# A nanobody against a staphylococcal DUF309 protein

The target was a DUF309 domain-containing protein from Staphylococcus.

Target sequence: MHQQLIEFYVQFHQKQHYFLCHDILEDAWKAQASFTKEDPVVALILIATGCYHHRRGNFAGAHRSYKKALNTIRQHDEATYKDLGVKYHQFEVLLIQLIASTERKQCFTPIVIPLTHKMLENILTHYPNYHILTTVTASPYILHHHKLRNRDEVIEARMQALQNKKR

Starting nanobody, numbered sequentially along the chain: EVQLVESGGGLVQAGGSLRLSCAASGFNFSLVFVTWYRQAPGKEREWVAAISSEDTTNYADSVKGRFTISRDNSKNTVYLQMNSLKPEDTAVYYCNVKDLSPRVGINTYWGQGTQVTVSS

Predicted structure:
């Protein structure tokens, strides 16, 4: 799952491709010998789902996803989220803020998941051109990706494109 | 206040060597990721080499085996040793520092660049 976490954070922060983010970690999560909805990685899947809905103006869907994410992280400890590359307490604050934002029907602005220094170095080692996009993406492809055919084909094509940019 | 100063560029004959330095002041060097980039006239800036805070290194395919990146934490300096230089290595070389010290996100800093010219 380590490689899938790196790609998730790159797609989440640099491309804001939340649909692909969901698929990357859902596939990795379900590939485990056992998996449950209480698994710590599900919180990352849920914040991506929340951001997807929030950006499209679906505040109710975003609110449900962010609340489920917060409930999930509260069932686990700081060490568990450190293993996923996440600063636990800052992630909890972020989720609380996102829940409040959806309750007030505030327009989506790009968010930054608080990553550990080790995860940031791992990302930069694999993607030296990694950066955080601070405005909502204008890419029609990323905004409307849910209309694509097969998510395996989409994931593979995007992983190939990311590898080509790294080179 | 942070500062990045590249030095060590110059004119060299093909097959020769140069050593670039990136003096990086105002950073906690245990929390930086340092990259060399280069840009030839009329071309896009391209990644060359990177070194992590724990001395893990990575190189573009075009420079592997010829270039070596290293760091000296006591001098807050990163080096790029360039051997077996070719005319296609001619470019302005930029030091890039990614500062990982912010609570959230990263800060990115660029040096002013140093010219490397390789004559045939």
């Amino acid at each position: 799952m380590h490689q899938q976490l790196i790609e998730f954070y790159v797609q989440f922060h640099q491309k804001q491709h939340y649909f692909l983010c969901h698929d990357i970690l859902e596939d990795a999560w379900k590939a485990q010998a056992s998996f449950t909805k209480e698994d710590p990685v599900v919180a990352l899947i849920l914040i991506a789902t929340g951001c997807y809905h929030h950006r499209r103006g679906n505040f109710a869907g975003a609110h449900r996803s962010y609340k489920k994410a917060l409930n999930t992280i509260r069932q686990h400890d700081e060490a568990t989220y450190k293993d996923l590359g996440v600063k636990y307490h800052q992630f909890e604050v972020l989720l609380i803020q996102l829940i409040a934002s959806t309750e007030r029907k505030q327009c989506f602005t790009p968010i930054v998941i608080p990553l550990t220094h080790k995860m940031l170095e791992n990302i930069l080692t694999h993607y030296p051109n990694y950066h955080i996009l601070t405005t909502v993406t204008a890419s029609p492809y990323i905004l409307h990706h849910h209309k694509l055919r097969n998510r395996d084909e989409v994931i593979e094509a995007r992983m190939q494109a990311l590898q080509n940019k790294k080179r | 206040e942070v500062q990045l100063v590249e030095s060590g560029g110059g004119l060299v004959q093909a097959g020769g060597s140069l050593r670039l330095s990136c003096a990086a002041s105002g950073f906690n060097f245990s929390l930086v990721f340092v990259t060399w980039y280069r840009q030839a006239p009329g071309k896009e800036r391209e990644w060359v080499a990177a070194i992590s805070s724990e001395d893990t290194t990575n190189y573009a395919d075009s420079v592997k085996g010829r270039f070596t990146i290293s760091r000296d934490n006591s001098k807050n300096t990163v080096y790029l040793q360039m051997n077996s230089l070719k005319p296609e290595d001619t470019a302005v070389y930029y030091c890039n520092v990614k500062d990982l010290s912010p609570r959230v996100g990263i800060n990115t800093y660029w040096g002013q660049g140093t010219q490397v010219t390789v004559s045939s």

All structures and effects of substitutions described here were computed predictions, not measurements.

## CDR2 and the tip of CDR3

In the first step, the S52K variant was predicted to associate with the target far less readily than the starting design. S52, in the binder's CDR2, had only grazed the target's E121, and with lysine no reliable complex could be modelled. A positive charge near a glutamate looks attractive, but the long side chain may have lacked room.

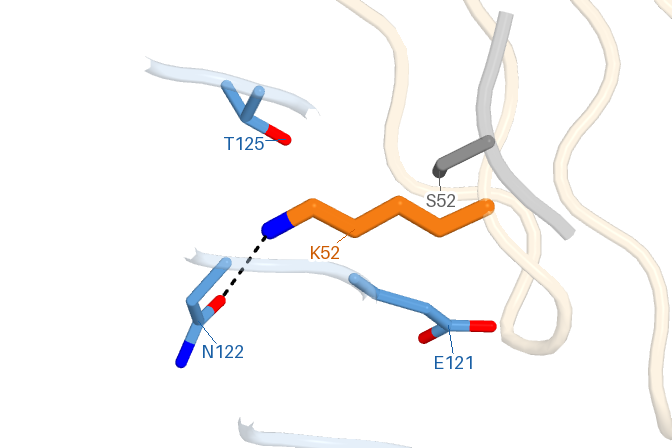
S52K beside target residues E121, N122 and T125, with the old side chain gray, the new one orange and the target's residues blue. The close-ups each come from a single predicted structure, whose polar contacts are dashed; the description keeps to bonds found in a majority of the models.

The S101A+R103Q substitutions, both in CDR3, left predicted affinity about the same and were not kept. Alanine brushed the target's H117 as serine had, and glutamine retained the backbone hydrogen bond to the target's K87. A bond made by the main chain can survive a change of side chain.

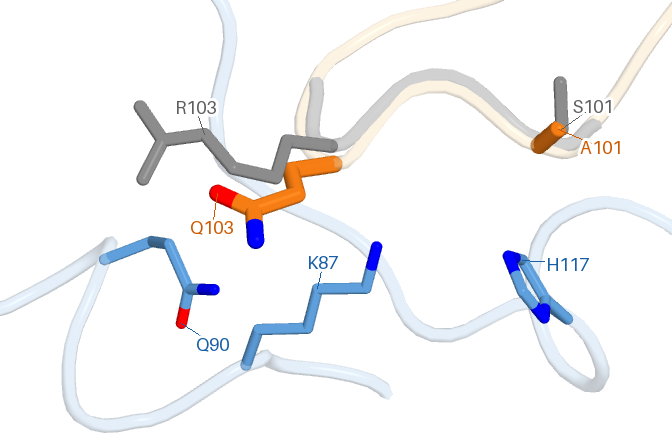
S101A+R103Q with target residues K87, Q90 and H117.

## CDR1 and CDR3 along the target's helices

F33L greatly weakened predicted binding. F33, in CDR1, had rested against L124 and T125 on a target helix, whereas the leucine variant could not be placed with confidence. Leucine is also hydrophobic, so the ring's size and flat shape probably mattered.

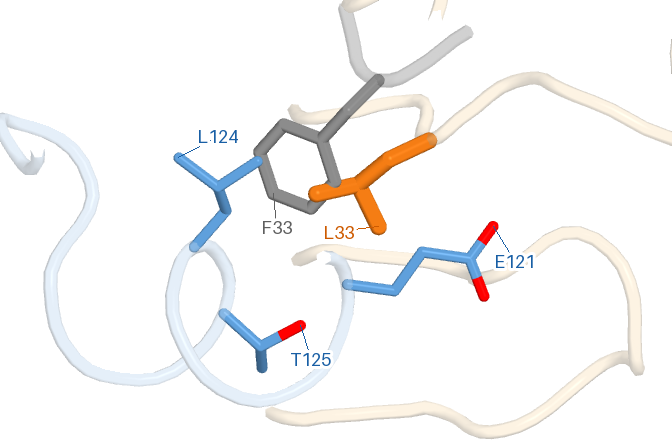
F33L with target residues E121, L124 and T125.

The R103Y variant was expected to associate less readily than the starting design, still the best design so far. Tyrosine kept the backbone bond to the target's K87 and added packing against its Q90. These contacts did not explain the decline, and they showed that an extra contact need not be a gain.

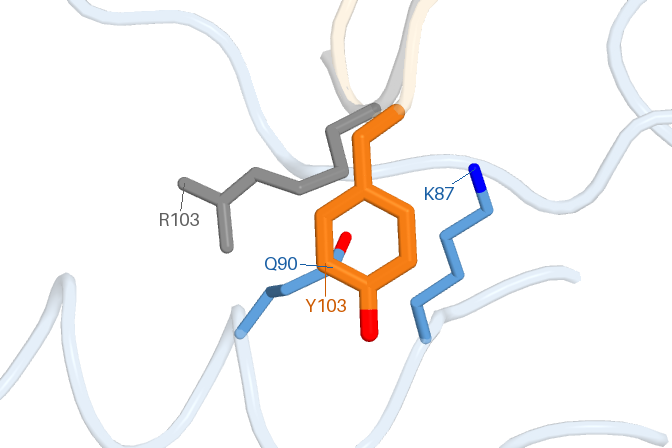
R103Y with target residues K87 and Q90.

The F33Y+V104Y substitutions severely compromised predicted affinity. The binder's F33 had lain against the target's L124 and T125, and its V104 against target loop residues V112 and P114, but the variant had no dependable bound arrangement. Either tyrosine could have been too large or polar, and this step did not separate them.

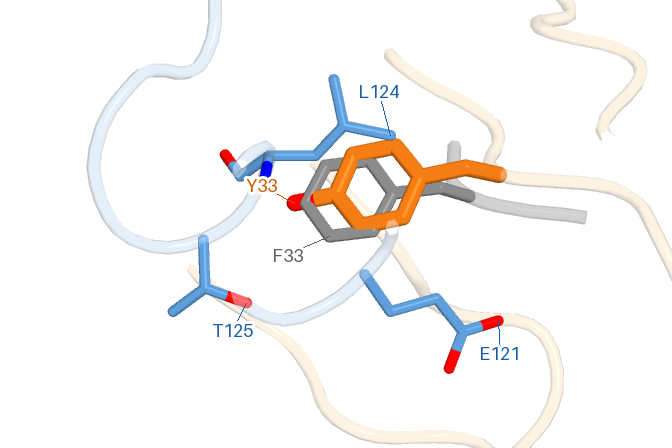
F33Y with target residues E121, L124 and T125.

## The length of CDR3

P102G sharply weakened modelled binding. The binder's P102 had made only glancing contact with the target's K87, yet with glycine the binder's placement became uncertain. Proline restricts the backbone while glycine frees it, so P102 may have held CDR3 in shape.

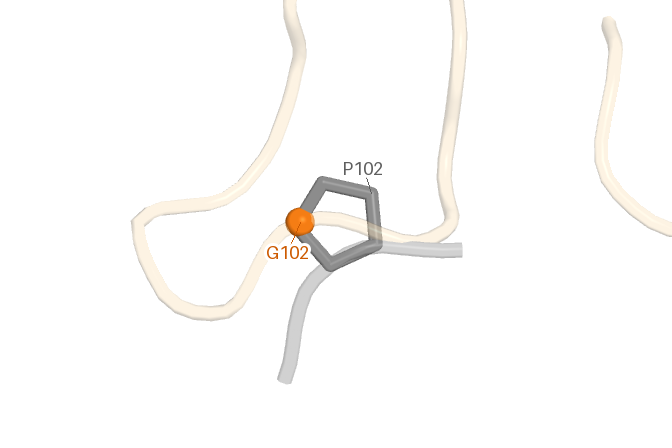
P102G, with no target residue near enough to be drawn.

The L100R+I106L variant was predicted to associate far less readily than the best design so far. L100 had packed against the target's L120 and E121 and made a backbone hydrogen bond to its H117, while I106 had touched the target's L120 and Y130. No convincing complex remained. A charge near the target's L120 was a plausible cause, though the altered branching at position 106 could also have contributed.

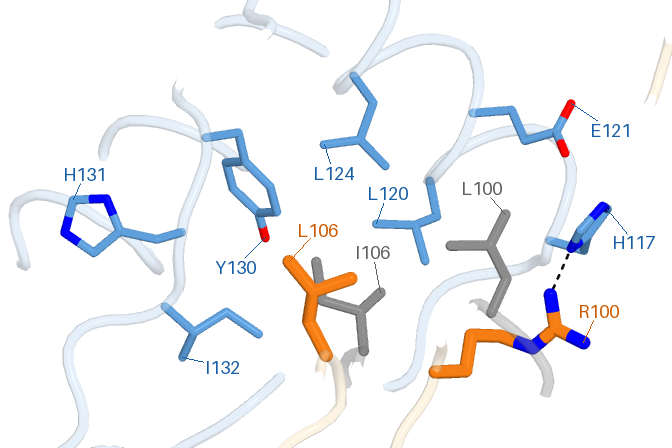
L100R+I106L with target residues including H117, L120, E121 and Y130.

The K98M substitution cost a great deal of predicted affinity. The binder's K98 had leaned on the target's L124, and the methionine variant found no trustworthy position. Methionine offers a similarly long chain without the charge, which suggested that the charged tip mattered too.

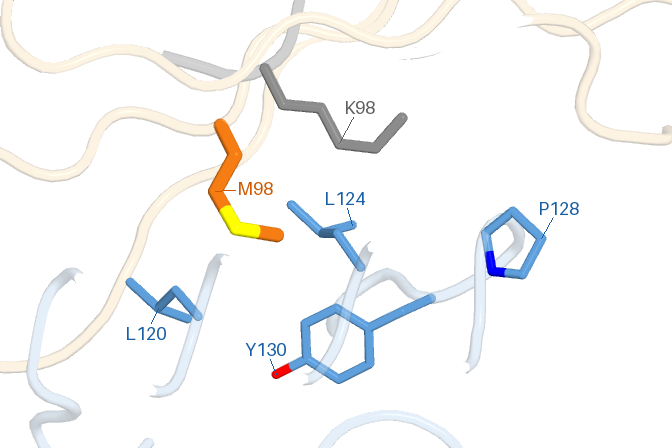
K98M with target residues L120, L124, P128 and Y130.

R103V improved predicted binding and was carried forward, giving a new best design so far. Valine preserved the backbone bond to the target's K87 and gained packing against its Q90. Tyrosine had done both as well, so the advantage may have come from valine's compact, branched shape.

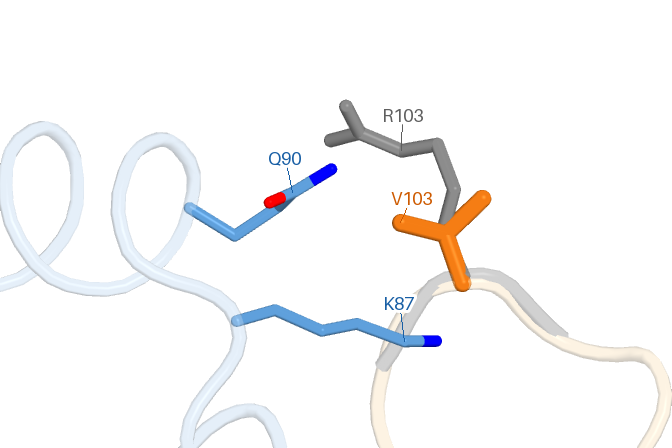
R103V with target residues K87 and Q90, the old binder laid onto the new pose.

## Around the target's E121

The S53L variant was predicted to associate about as readily as the best design so far and was not retained. Leucine at this CDR2 position kept the backbone hydrogen bond to the target's E121 but lost serine's side-chain bond to it. The binder's N58 also lost its bond to the backbone of the target's T125, and the binder's L100 stopped packing against E121. Those contacts appeared dispensable in this setting.

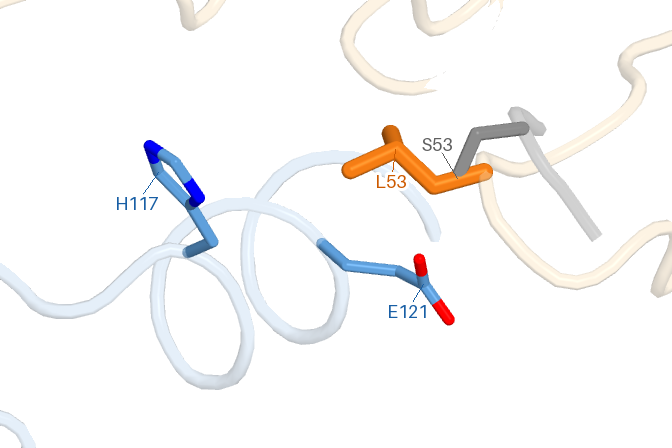
S53L with target residues H117 and E121.

The F33S+S52E substitutions heavily compromised computed affinity, leaving no reliable complex. Serine removed the ring that had covered the target's L124 and T125, while glutamate put a negative charge where S52 had skimmed the target's E121. Lost packing, repulsion or crowding could each have been responsible.

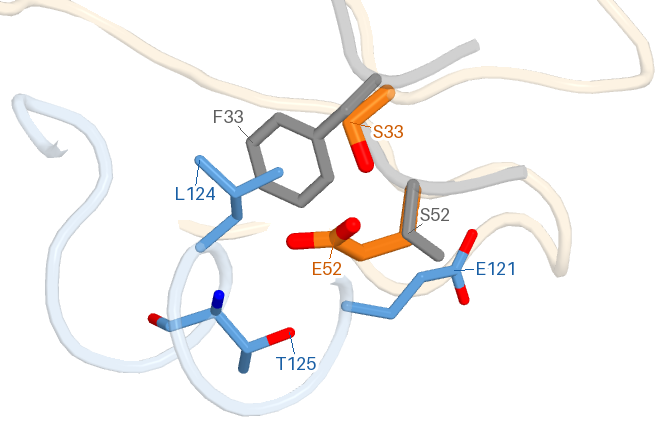
F33S+S52E laid onto the earlier design's pose, with target residues E121, L124 and T125.

L100H greatly weakened predicted binding. In the best design so far, L100 nestled among the target's H117, L120 and E121, but the histidine variant could not be positioned reliably. Together with the earlier variant containing arginine here, this suggested a preference for a nonpolar side chain.

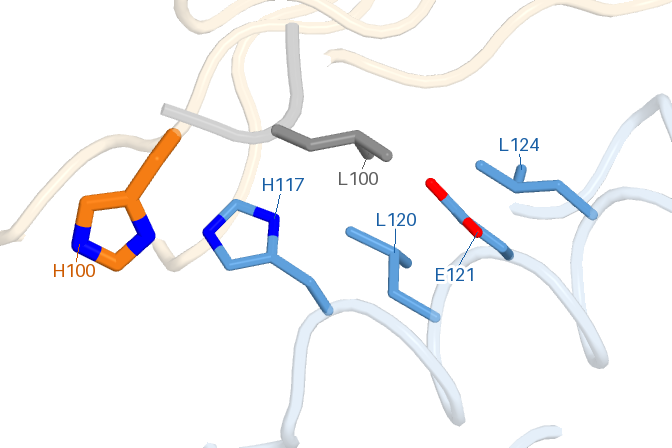
L100H with target residues H117, L120, E121 and L124.

## The edges of the interface

The T108G variant was expected to associate far less readily than the best design so far. T108, in CDR3, had no persistent target contact, so lost contacts could not explain why the bound arrangement became uncertain. Glycine may have loosened the base of the loop.

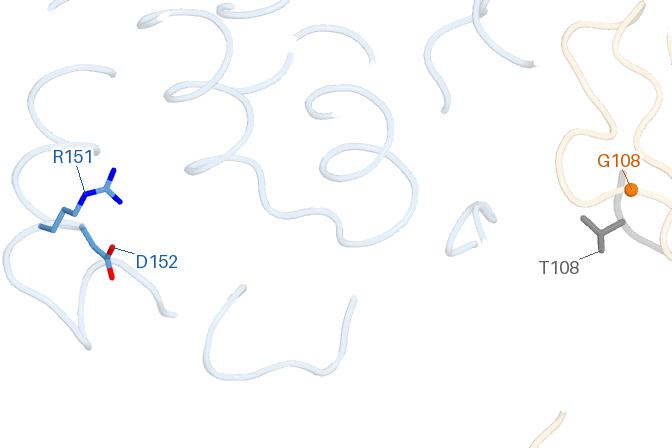
T108G with target residues R151 and D152.

The V104L substitution reduced predicted affinity. Valine had by then been touching the target's Q90 as well as its V112 and P114, and leucine kept only the latter two. The longer side chain, branching farther from the backbone, perhaps fitted this surface less well.

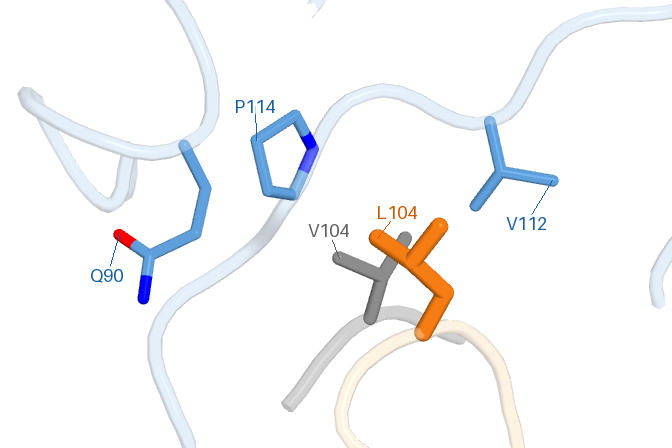
V104L with target residues Q90, V112 and P114.

T56K+T108V improved modelled binding, and both substitutions joined the best design so far. Neither position 56 in CDR2 nor position 108 in CDR3 touched the target consistently, before or after, so contacts offered no explanation. Valine might have steadied CDR3, but neither substitution could be credited alone.

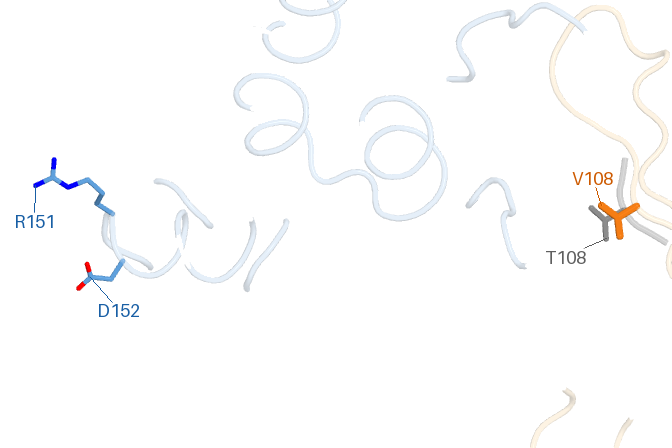
T108V with target residues R151 and D152.

The V103Y variant was predicted to associate far less readily than that new best design. Both residues made the backbone bond to the target's K87 and lay against its Q90, so the contacts did not distinguish them. Tyrosine had now fared worse here in two backgrounds, suggesting that its bulky ring was a poor fit.

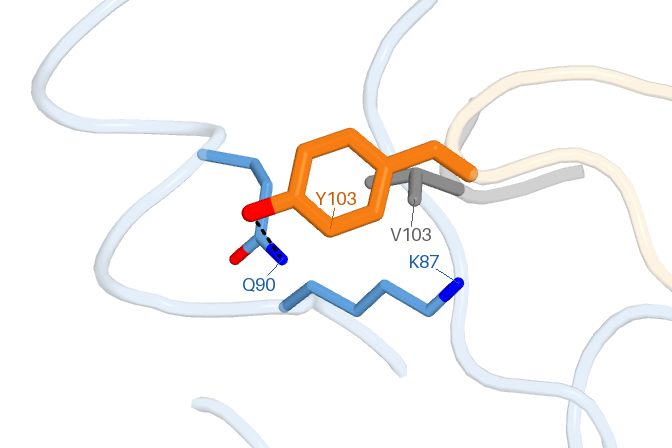
V103Y with target residues K87 and Q90.

## Around the target's L124

The K98R substitution greatly boosted predicted affinity and was carried forward. Arginine kept lysine's packing against the target's L124 and added hydrogen bonds to the target backbone at P128 and Y130. The binder's A50 also settled against P128. Arginine's broad, charged tip can donate several hydrogen bonds, which probably suited this loop's backbone oxygens; lysine's tip is smaller, and methionine's cannot donate any.

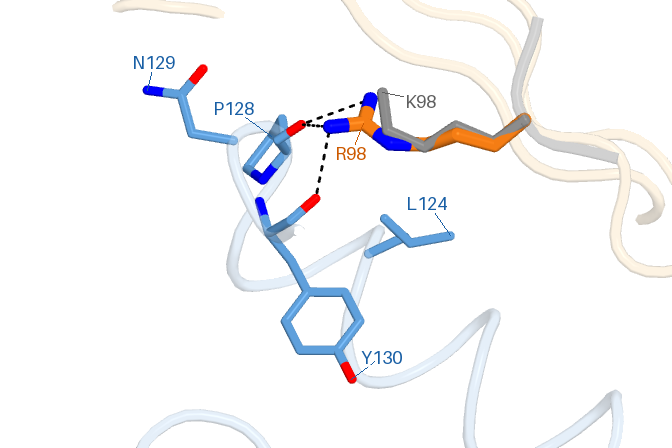
K98R with target residues L124, P128, N129 and Y130.

F33D severely weakened predicted binding relative to the best design so far. The ring had sat against the target's L124 and T125, and with aspartate no credible complex emerged. A short, charged side chain was presumably a poor replacement for a broad nonpolar face.

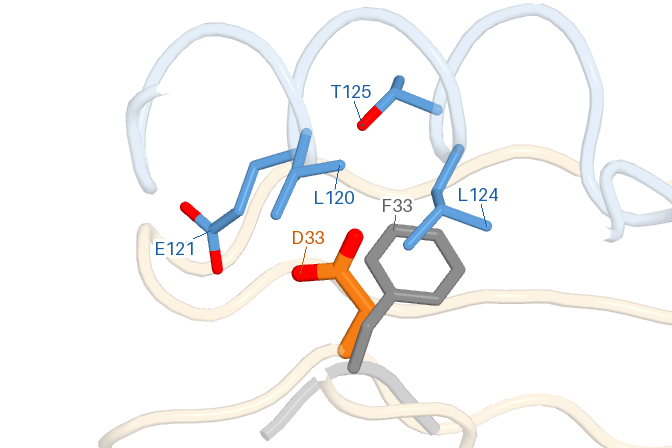
F33D laid onto the earlier design's pose, with target residues L120, E121, L124 and T125.

## The whole interface

The best design overall carried T56K+K98R+R103V+T108V. It was predicted to bind far better than the starting nanobody, and its interface was modelled with confidence.

Final sequence: EVQLVESGGGLVQAGGSLRLSCAASGFNFSLVFVTWYRQAPGKEREWVAAISSEDKTNYADSVKGRFTISRDNSKNTVYLQMNSLKPEDTAVYYCNVRDLSPVVGINVYWGQGTQVTVSS

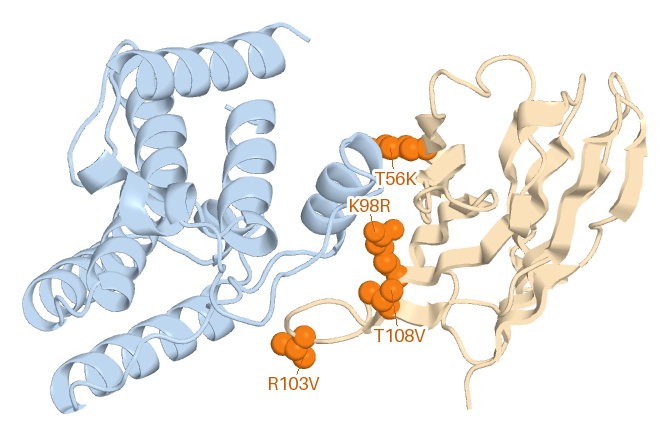
The final complex, with the target pale blue, the binder pale orange and the side chains that differ from the start as orange spheres.

Against the target helix bearing L120, L124 and T125, the predictions favored well-fitted nonpolar side chains: phenylalanine at binder position 33 and leucine at 100, with I106 alongside, though it was never changed alone. At the adjoining target loop, they favored arginine at binder position 98, bonding to the backbone of P128 and Y130. The binder's framework residues Y37 and W47 also engaged that loop but were never varied.

Near the target's K87, Q90, V112 and P114, the predictions favored compact valines at binder positions 103 and 104. They also favored keeping the binder's P102 and, as a pair, lysine at 56 with valine at 108. Binder positions 53 and 101 tolerated the replacements tried.

The predictions disfavored every variant that replaced the binder's F33 or L100, along with lysine at 52, methionine at 98, tyrosine at 103 and leucine at 104. They also disfavored glycine at 102 or 108, where residues with little or no target contact may have supported the shape of CDR3.